# Shaping a nanobody against RsfS

The nanobody covers a patch of the Eubacteriales ribosomal silencing factor RsfS where strands meet a helical stretch. The strands offer hydrophobic side chains and a glutamate, while the helical part presents aromatic rings, leucines and an arginine.

Target sequence: MTSLELAKEAAKILDSKKGIDIQAIGVREVTTLADYFVIAAGGSGTQVKALADEVEFQFKQLGISPNHIEGHRSNTWILLDYGNVVVHVFLKETRDFYDLERLWQDGEQIDLSSVLE

Starting nanobody: EVQLVESGGGVVQPGGSLRLSCAASGSISSFPLLYWYRQAAGIERELIATIRSDSSANYVDSVKGRFTISRDNSENTMYLQMNSLRAEDTGLYYCAAAKSGISLRPSYWGQGTLVTVSS

Predicted starting complex, target first:
Amino acid sequence: MTSLELAKEAAKILDSKKGIDIQAIGVREVTTLADYFVIAAGGSGTQVKALADEVEFQFKQLGISPNHIEGHRSNTWILLDYGNVVVHVFLKETRDFYDLERLWQDGEQIDLSSVLE
Amino acid sequence: EVQLVESGGGVVQPGGSLRLSCAASGSISSFPLLYWYRQAAGIERELIATIRSDSSANYVDSVKGRFTISRDNSENTMYLQMNSLRAEDTGLYYCAAAKSGISLRPSYWGQGTLVTVSS
Repeated sequence: MTSLELAKEAAKILDSKKGIDIQAIGVREVTTLADYFVIAAGGSGTQVKALADEVEFQFKQLGISPNHIEGHRSNTWILLDYGNVVVHVFLKETRDFYDLERLWQDGEQIDLSSVLE
Repeated sequence: EVQLVESGGGVVQPGGSLRLSCAASGSISSFPLLYWYRQAAGIERELIATIRSDSSANYVDSVKGRFTISRDNSENTMYLQMNSLRAEDTGLYYCAAAKSGISLRPSYWGQGTLVTVSS
């Protein structure tokens, strides 16, 4: 499974659980630390946790385990590090504060129209 | 390894101003995110402001309009201009930096500078 295919699969999983404002950013040309970021929001800390858990669960069914998981205690931000693909799930207010899309604005915006409803 | 050193803390009356500095031992131009945190006695350290590599900034509501974060890459220094200070602003102020834009957790921390707002 390529890094792009994995990023799109994460986006599809997040969409299936009603993740908000799902985006993917190709960062191969701007950093050596990852190939893609996948970013989504939830409306509550409970939903943020559920979104992250579903990605982890579905990826485990594919034989894929994260290198590490981190985040804020209140589930305002959860990071799943799959190496070349890094998944960020935010509470919407926290997403707006950090604005990772602005931080990585020199990355490639990935077209997710084929995998999102 | 980068070291961060805060300065500019002190005692000030309510309504007063202070400017904090955070000097880095290396280049700050490569850090995607720089932060100011504060910690009042008995409370967890809280993030209050962030500045990105393009100098765009965000603030928590409690300091918005009163505090301004800025960076000077040529001097490897970040600043926090604090105006209209209130008693609840009293605490230790830390600068911090994320090594990469992958994790939002700071990789480097300063030792803190004390700000006391007393009437």

All structures and outcomes here come from computed predictions of the interface, with no affinity measured. Numbering runs sequentially along each chain, not by an antibody scheme. Each step swaps binder residues in the reference, the best design so far, and is judged against it.

## Pro32Thr

Pro32 in CDR1 rests against target Leu103, so can threonine do the same job? The swap is predicted to impair binding. Threonine keeps that contact, but amid shifts elsewhere, binder Ile102 loses its backbone hydrogen bond to target His88. Proline's rigidity may help position the loops.

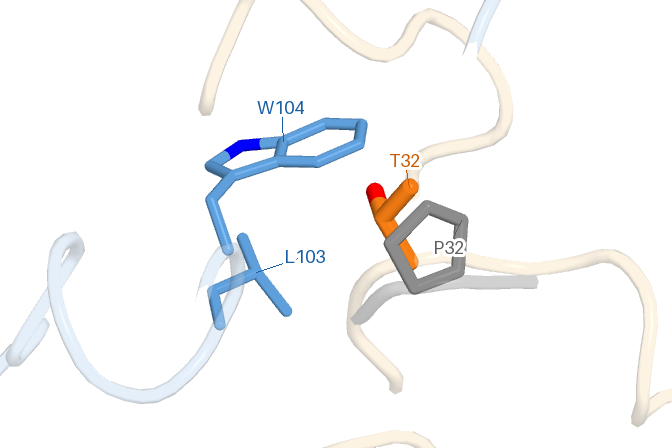
Pro32Thr near Leu103 and Trp104, with the old side chain gray, the new one orange and these target residues blue. Dashes in these pictures mark polar contacts in a single prediction; some don't hold up in repeat predictions, and the text doesn't count them.

## Arg105Ile

Arg105 in CDR3 hydrogen-bonds to the backbone of target Gly71. What happens with isoleucine, whose side chain cannot? Binding is predicted to improve, and this becomes the reference. Ile105 lies against target Glu70 and Trp77, and that compact packing seems to outweigh losing both the arginine's bond and the one from binder Ile102 to target His88.

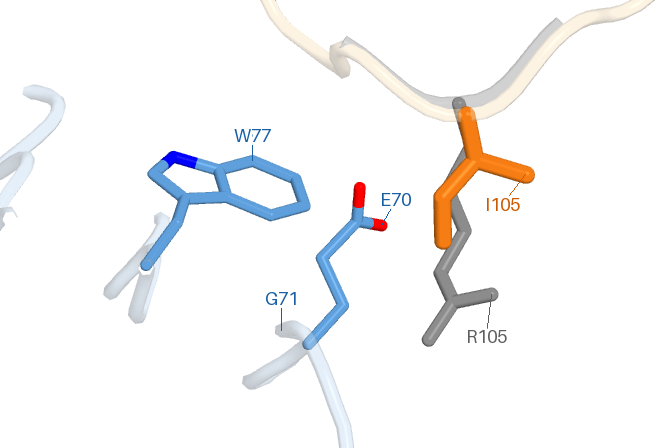
Arg105Ile beside target Glu70, Gly71 and Trp77.

## Ser103Thr

Can threonine replace Ser103 in CDR3, which hydrogen-bonds to target Glu70? This swap is predicted to impair binding and is dropped. The bond survives, so the contacts do not explain the result; perhaps the added methyl group is awkward to accommodate.

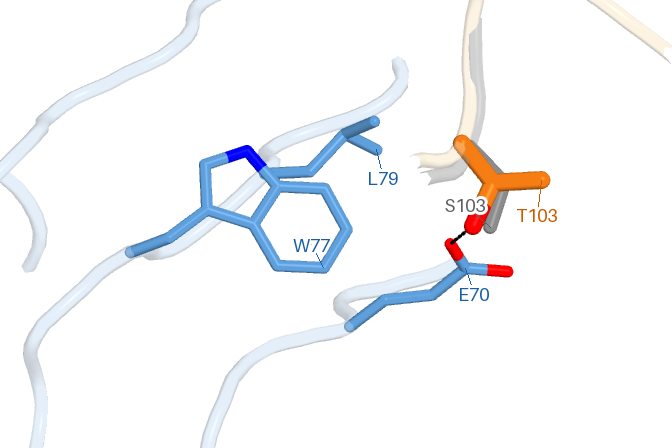
Ser103Thr with target Glu70, Trp77 and Leu79.

## Ser103Lys

Since Ser103's partner, target Glu70, is negatively charged, how does a positive lysine fare? It is predicted to impair binding severely. The complex cannot be modelled reliably, though a plausible reading is that the site lacks room for a long side chain, even one of complementary charge.

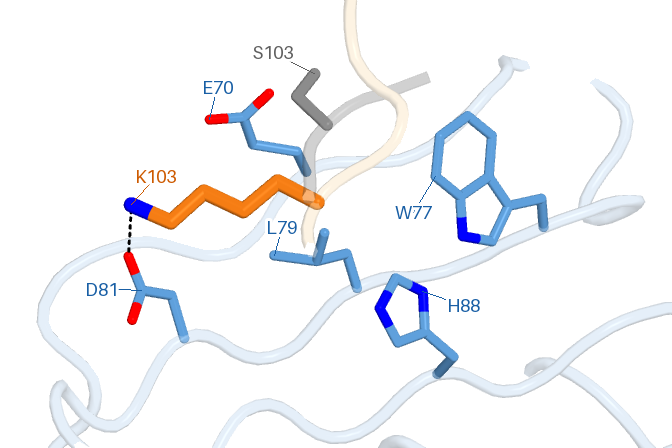
Ser103Lys among target Glu70, Trp77, Leu79, Asp81 and His88.

## Ser103Thr/Ile105Val

Ser103 bonds to target Glu70, and Ile105 touches target Glu70 and Trp77. What if they become threonine and valine? The pair is predicted to impair binding greatly. Thr103 keeps its bond, while Val105 reaches only Trp77. Threonine alone costs less, which suggests that shortening residue 105 adds to the damage.

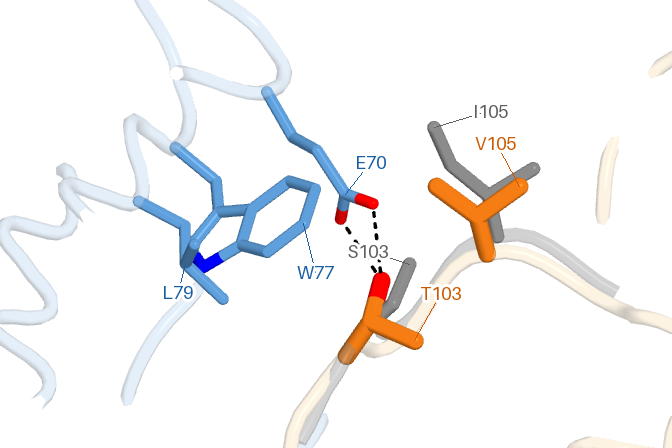
Ser103Thr/Ile105Val near target Glu70, Trp77 and Leu79.

## Asp54Trp

Asp54 in CDR2 forms a salt bridge with target Arg102 and a hydrogen bond with target Gln105. How does tryptophan compare? It is predicted to impair binding by a wide margin. The ring trades those bonds for packing against target Arg102 and Leu103, while binder Leu33 and Arg52 lose touch with Leu103. Its bulk probably displaces these neighbours.

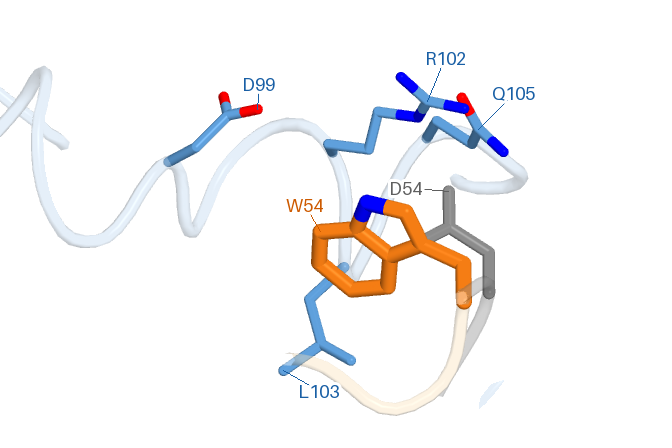
Asp54Trp with target Asp99, Arg102, Leu103 and Gln105.

## Ser53Arg/Ile102Val

Ser53 in CDR2 only grazes target Leu103, whereas Ile102 in CDR3 sits against target Leu33, Phe37 and Val86. What comes of arginine at the former and valine at the latter? Together they are predicted to improve binding, and both join the reference. Arg53 just brushes target Leu103 and Trp104, and Val102 keeps the same hydrophobic partners. The contacts offer no clear explanation, and neither swap can be credited alone.

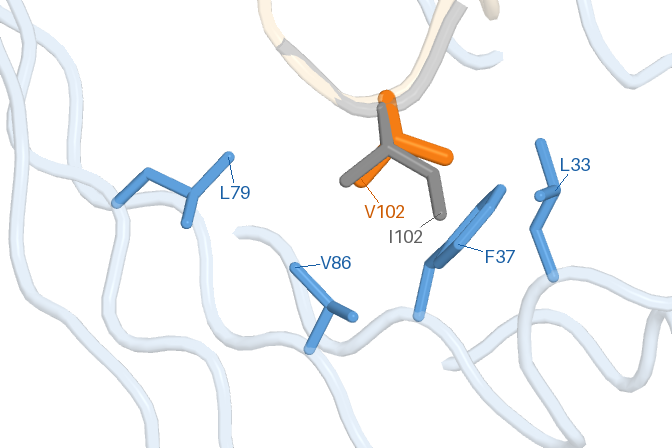
Ile102Val beside target Leu33, Phe37, Leu79 and Val86.

## Ile105Trp

Would tryptophan suit the spot where Ile105 meets target Glu70 and Trp77? The swap is predicted to impair binding sharply, leaving no dependable model of the complex. The large, rigid ring may simply exceed the space available.

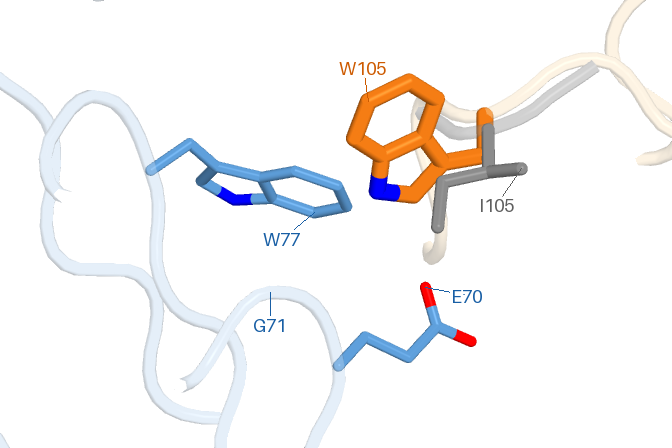
Ile105Trp near target Glu70, Gly71 and Trp77.

## Ser56Ala/Ile105Pro

Ser56 in CDR2 touches and hydrogen-bonds to target Arg102, while Ile105 covers target Glu70 and Trp77. Can alanine and proline stand in? This combination is predicted to impair binding heavily, and the nanobody's placement becomes uncertain. Alanine removes a hydroxyl and proline constrains the CDR3 backbone; either or both could be responsible.

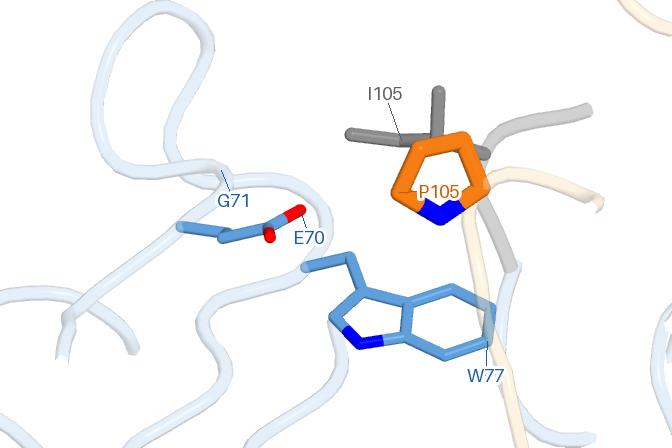
Ile105Pro with target Glu70, Gly71 and Trp77.

## Asn58Ser

Asn58 in CDR2 leans on target Phe97, so what does the shorter serine do? It is predicted to improve binding and is carried forward. Ser58 keeps the packing and adds a hydrogen bond to the Phe97 backbone. Its smaller side chain probably places a polar group at a better distance from that backbone.

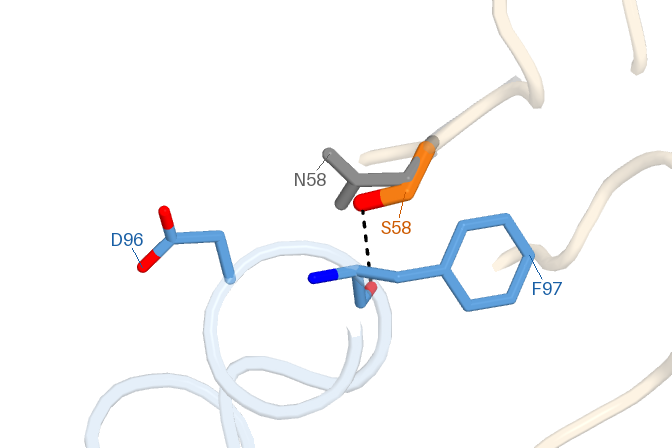
Asn58Ser beside target Asp96 and Phe97.

## Arg52Phe/Leu104Tyr

Arg52 in CDR2 bonds to the backbone of target Phe97 and Tyr98, and touches target Leu103 and the similarly charged Arg102. Leu104 in CDR3 nestles among target Trp77, Phe90 and Tyr98. What if they become phenylalanine and tyrosine? The pair is predicted to impair binding drastically, and no trustworthy arrangement emerges. Lost hydrogen bonds at 52 or crowding at 104 could be the cause, but this step cannot separate them.

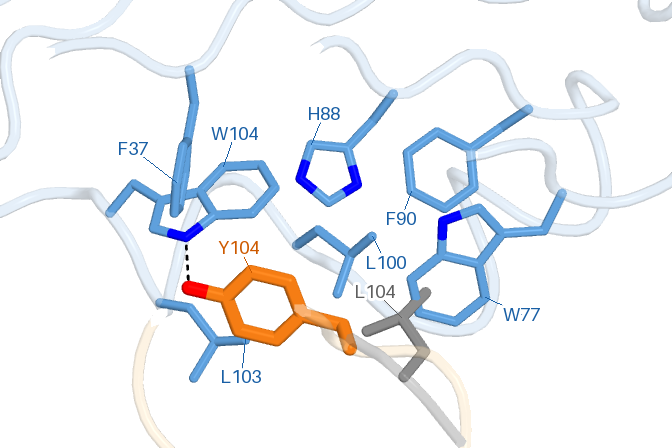
Leu104Tyr among target Phe37, Trp77, His88, Phe90 and Leu100.

## Ser58Asn/Val102Ile

Ser58 touches target Phe97 and bonds to its backbone, and Val102 contacts target Leu33, Phe37 and Val86. How do the starting residues fare here, with binder Arg53 in place? Restoring them is predicted to impair binding. Ile102 keeps the same partners, while Asn58 loses the hydrogen bond. That loss fits the earlier comparison at 58, though isoleucine's share remains unknown.

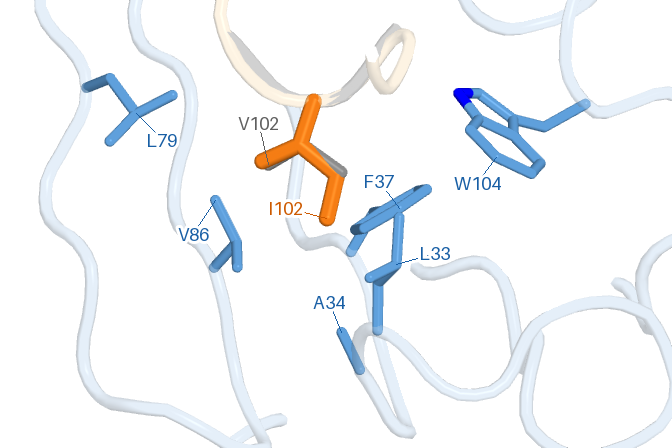
Val102Ile near target Leu33, Phe37, Leu79 and Val86.

## Leu104Pro

Can proline, also nonpolar, take Leu104's place among target Trp77, Phe90 and Tyr98? It is predicted to impair binding profoundly, and the resulting geometry is too uncertain to read. Proline likely lacks the reach to meet those rings and may also distort CDR3.

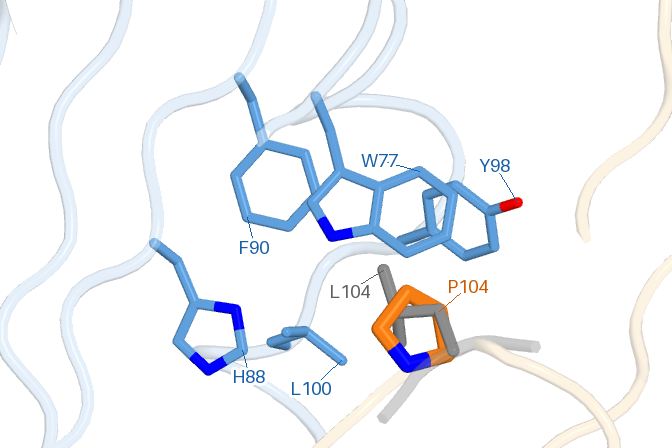
Leu104Pro with target Trp77, His88, Phe90, Tyr98 and Leu100.

## Arg52Ser/Tyr59Asn

Arg52 holds the backbone of target Phe97 and Tyr98, while Tyr59 in CDR2 scarcely reaches Phe97. Are the smaller serine and asparagine a match for them? These swaps are predicted to impair binding strongly, with no reliable placement on the target. Losing arginine's bonds is the likelier cause, but Tyr59 may support the nanobody's own structure, and neither swap is tested alone.

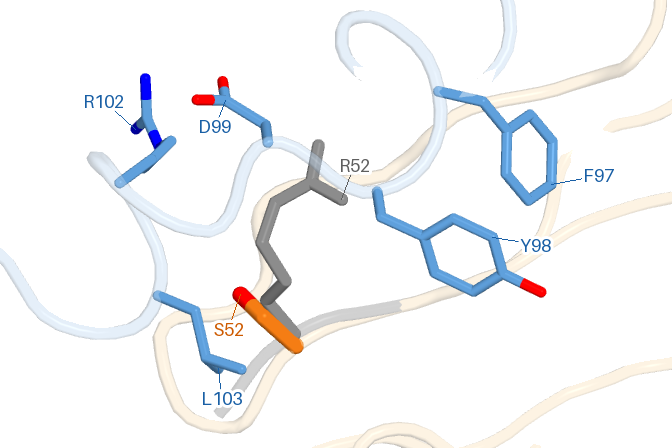
Arg52Ser, with the variant laid onto the earlier design's pose, near target Phe97, Tyr98, Arg102 and Leu103.

## Gly101Ile

Gly101 in CDR3 uses its backbone to hydrogen-bond with target Trp104. What does an isoleucine side chain bring? It is predicted to impair binding severely. Ile101 keeps the bond and gains packing against target Val30, Thr31, Phe37 and Trp104. However, binder Pro32 parts from target Leu103, and binder Tyr35 from target Tyr98, suggesting that the added bulk shifts the wider interface.

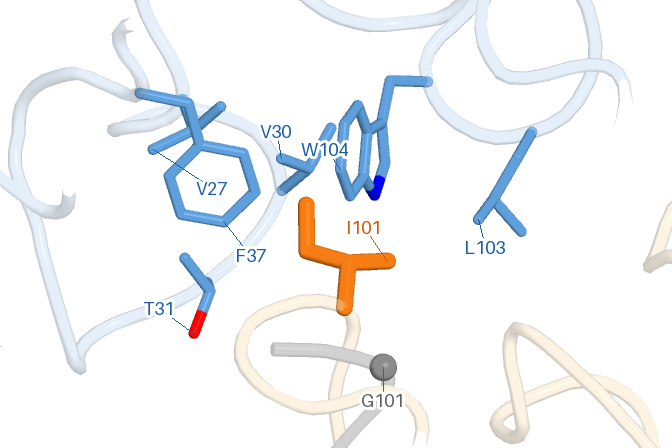
Gly101Ile among target Val30, Thr31, Phe37 and Trp104.

## Asp54Gln

What if neutral glutamine replaces Asp54, with its salt bridge to target Arg102 and hydrogen bond to target Gln105? Predicted binding is essentially unchanged, and the reference keeps aspartate. Gln54 bonds to the backbone of target Leu103 instead, while binder Ser56 loses its hold on Arg102. The new bond may compensate, and the salt bridge appears dispensable.

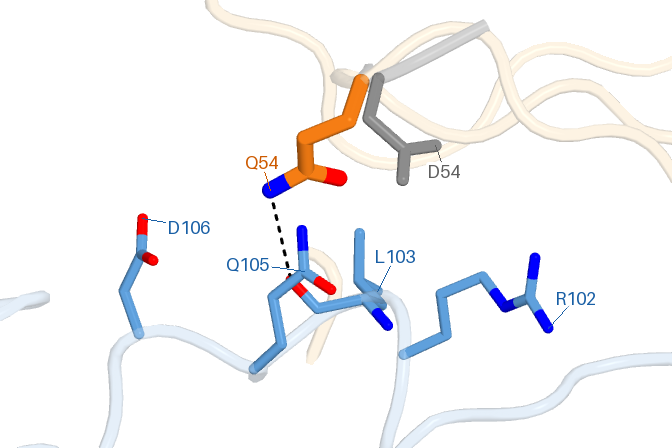
Asp54Gln beside target Arg102, Leu103, Gln105 and Asp106.

## Ser53Arg/Asn58Ser/Ile102Val/Arg105Ile

The best design carries these four swaps, which together are predicted to improve binding greatly over the start, and its interface is modelled with confidence.

Final nanobody: EVQLVESGGGVVQPGGSLRLSCAASGSISSFPLLYWYRQAAGIERELIATIRRDSSASYVDSVKGRFTISRDNSENTMYLQMNSLRAEDTGLYYCAAAKSGVSLIPSYWGQGTLVTVSS

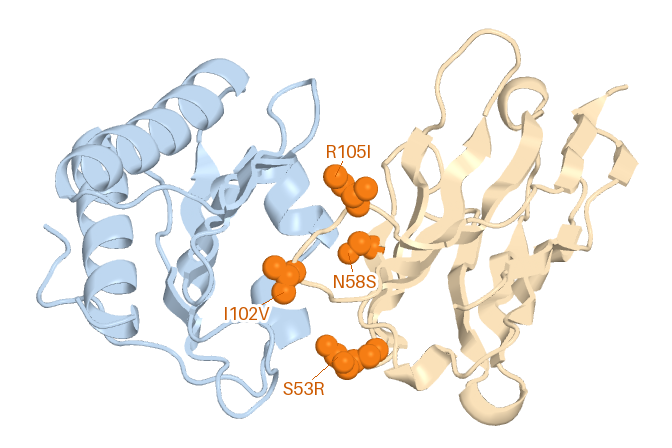
The whole final complex, with the target pale blue, the binder pale orange and the side chains that differ from the start as orange spheres.

What, then, does this target want from a binder? In CDR3, the predictions favor moderately sized aliphatic side chains: Val102 against target Leu33, Phe37 and Val86, Leu104 among target Trp77, Phe90 and Tyr98, and Ile105 over target Glu70 and Trp77. Alongside them they favor small residues, with glycine at 101 and serine at 103 bonding to target Trp104 and Glu70, respectively.

Along the helical stretch, they favor Pro32 against target Leu103 and a polar CDR2, with Arg52 and Ser58 bonding to the target backbone around Phe97. Binder position 54 accepts aspartate or glutamine.

They argue against bulk at binder positions 54, 101 and 103, tryptophan at 105 and proline at 104. On this surface, extra local packing is expected to help only when the rest of the interface can accommodate it.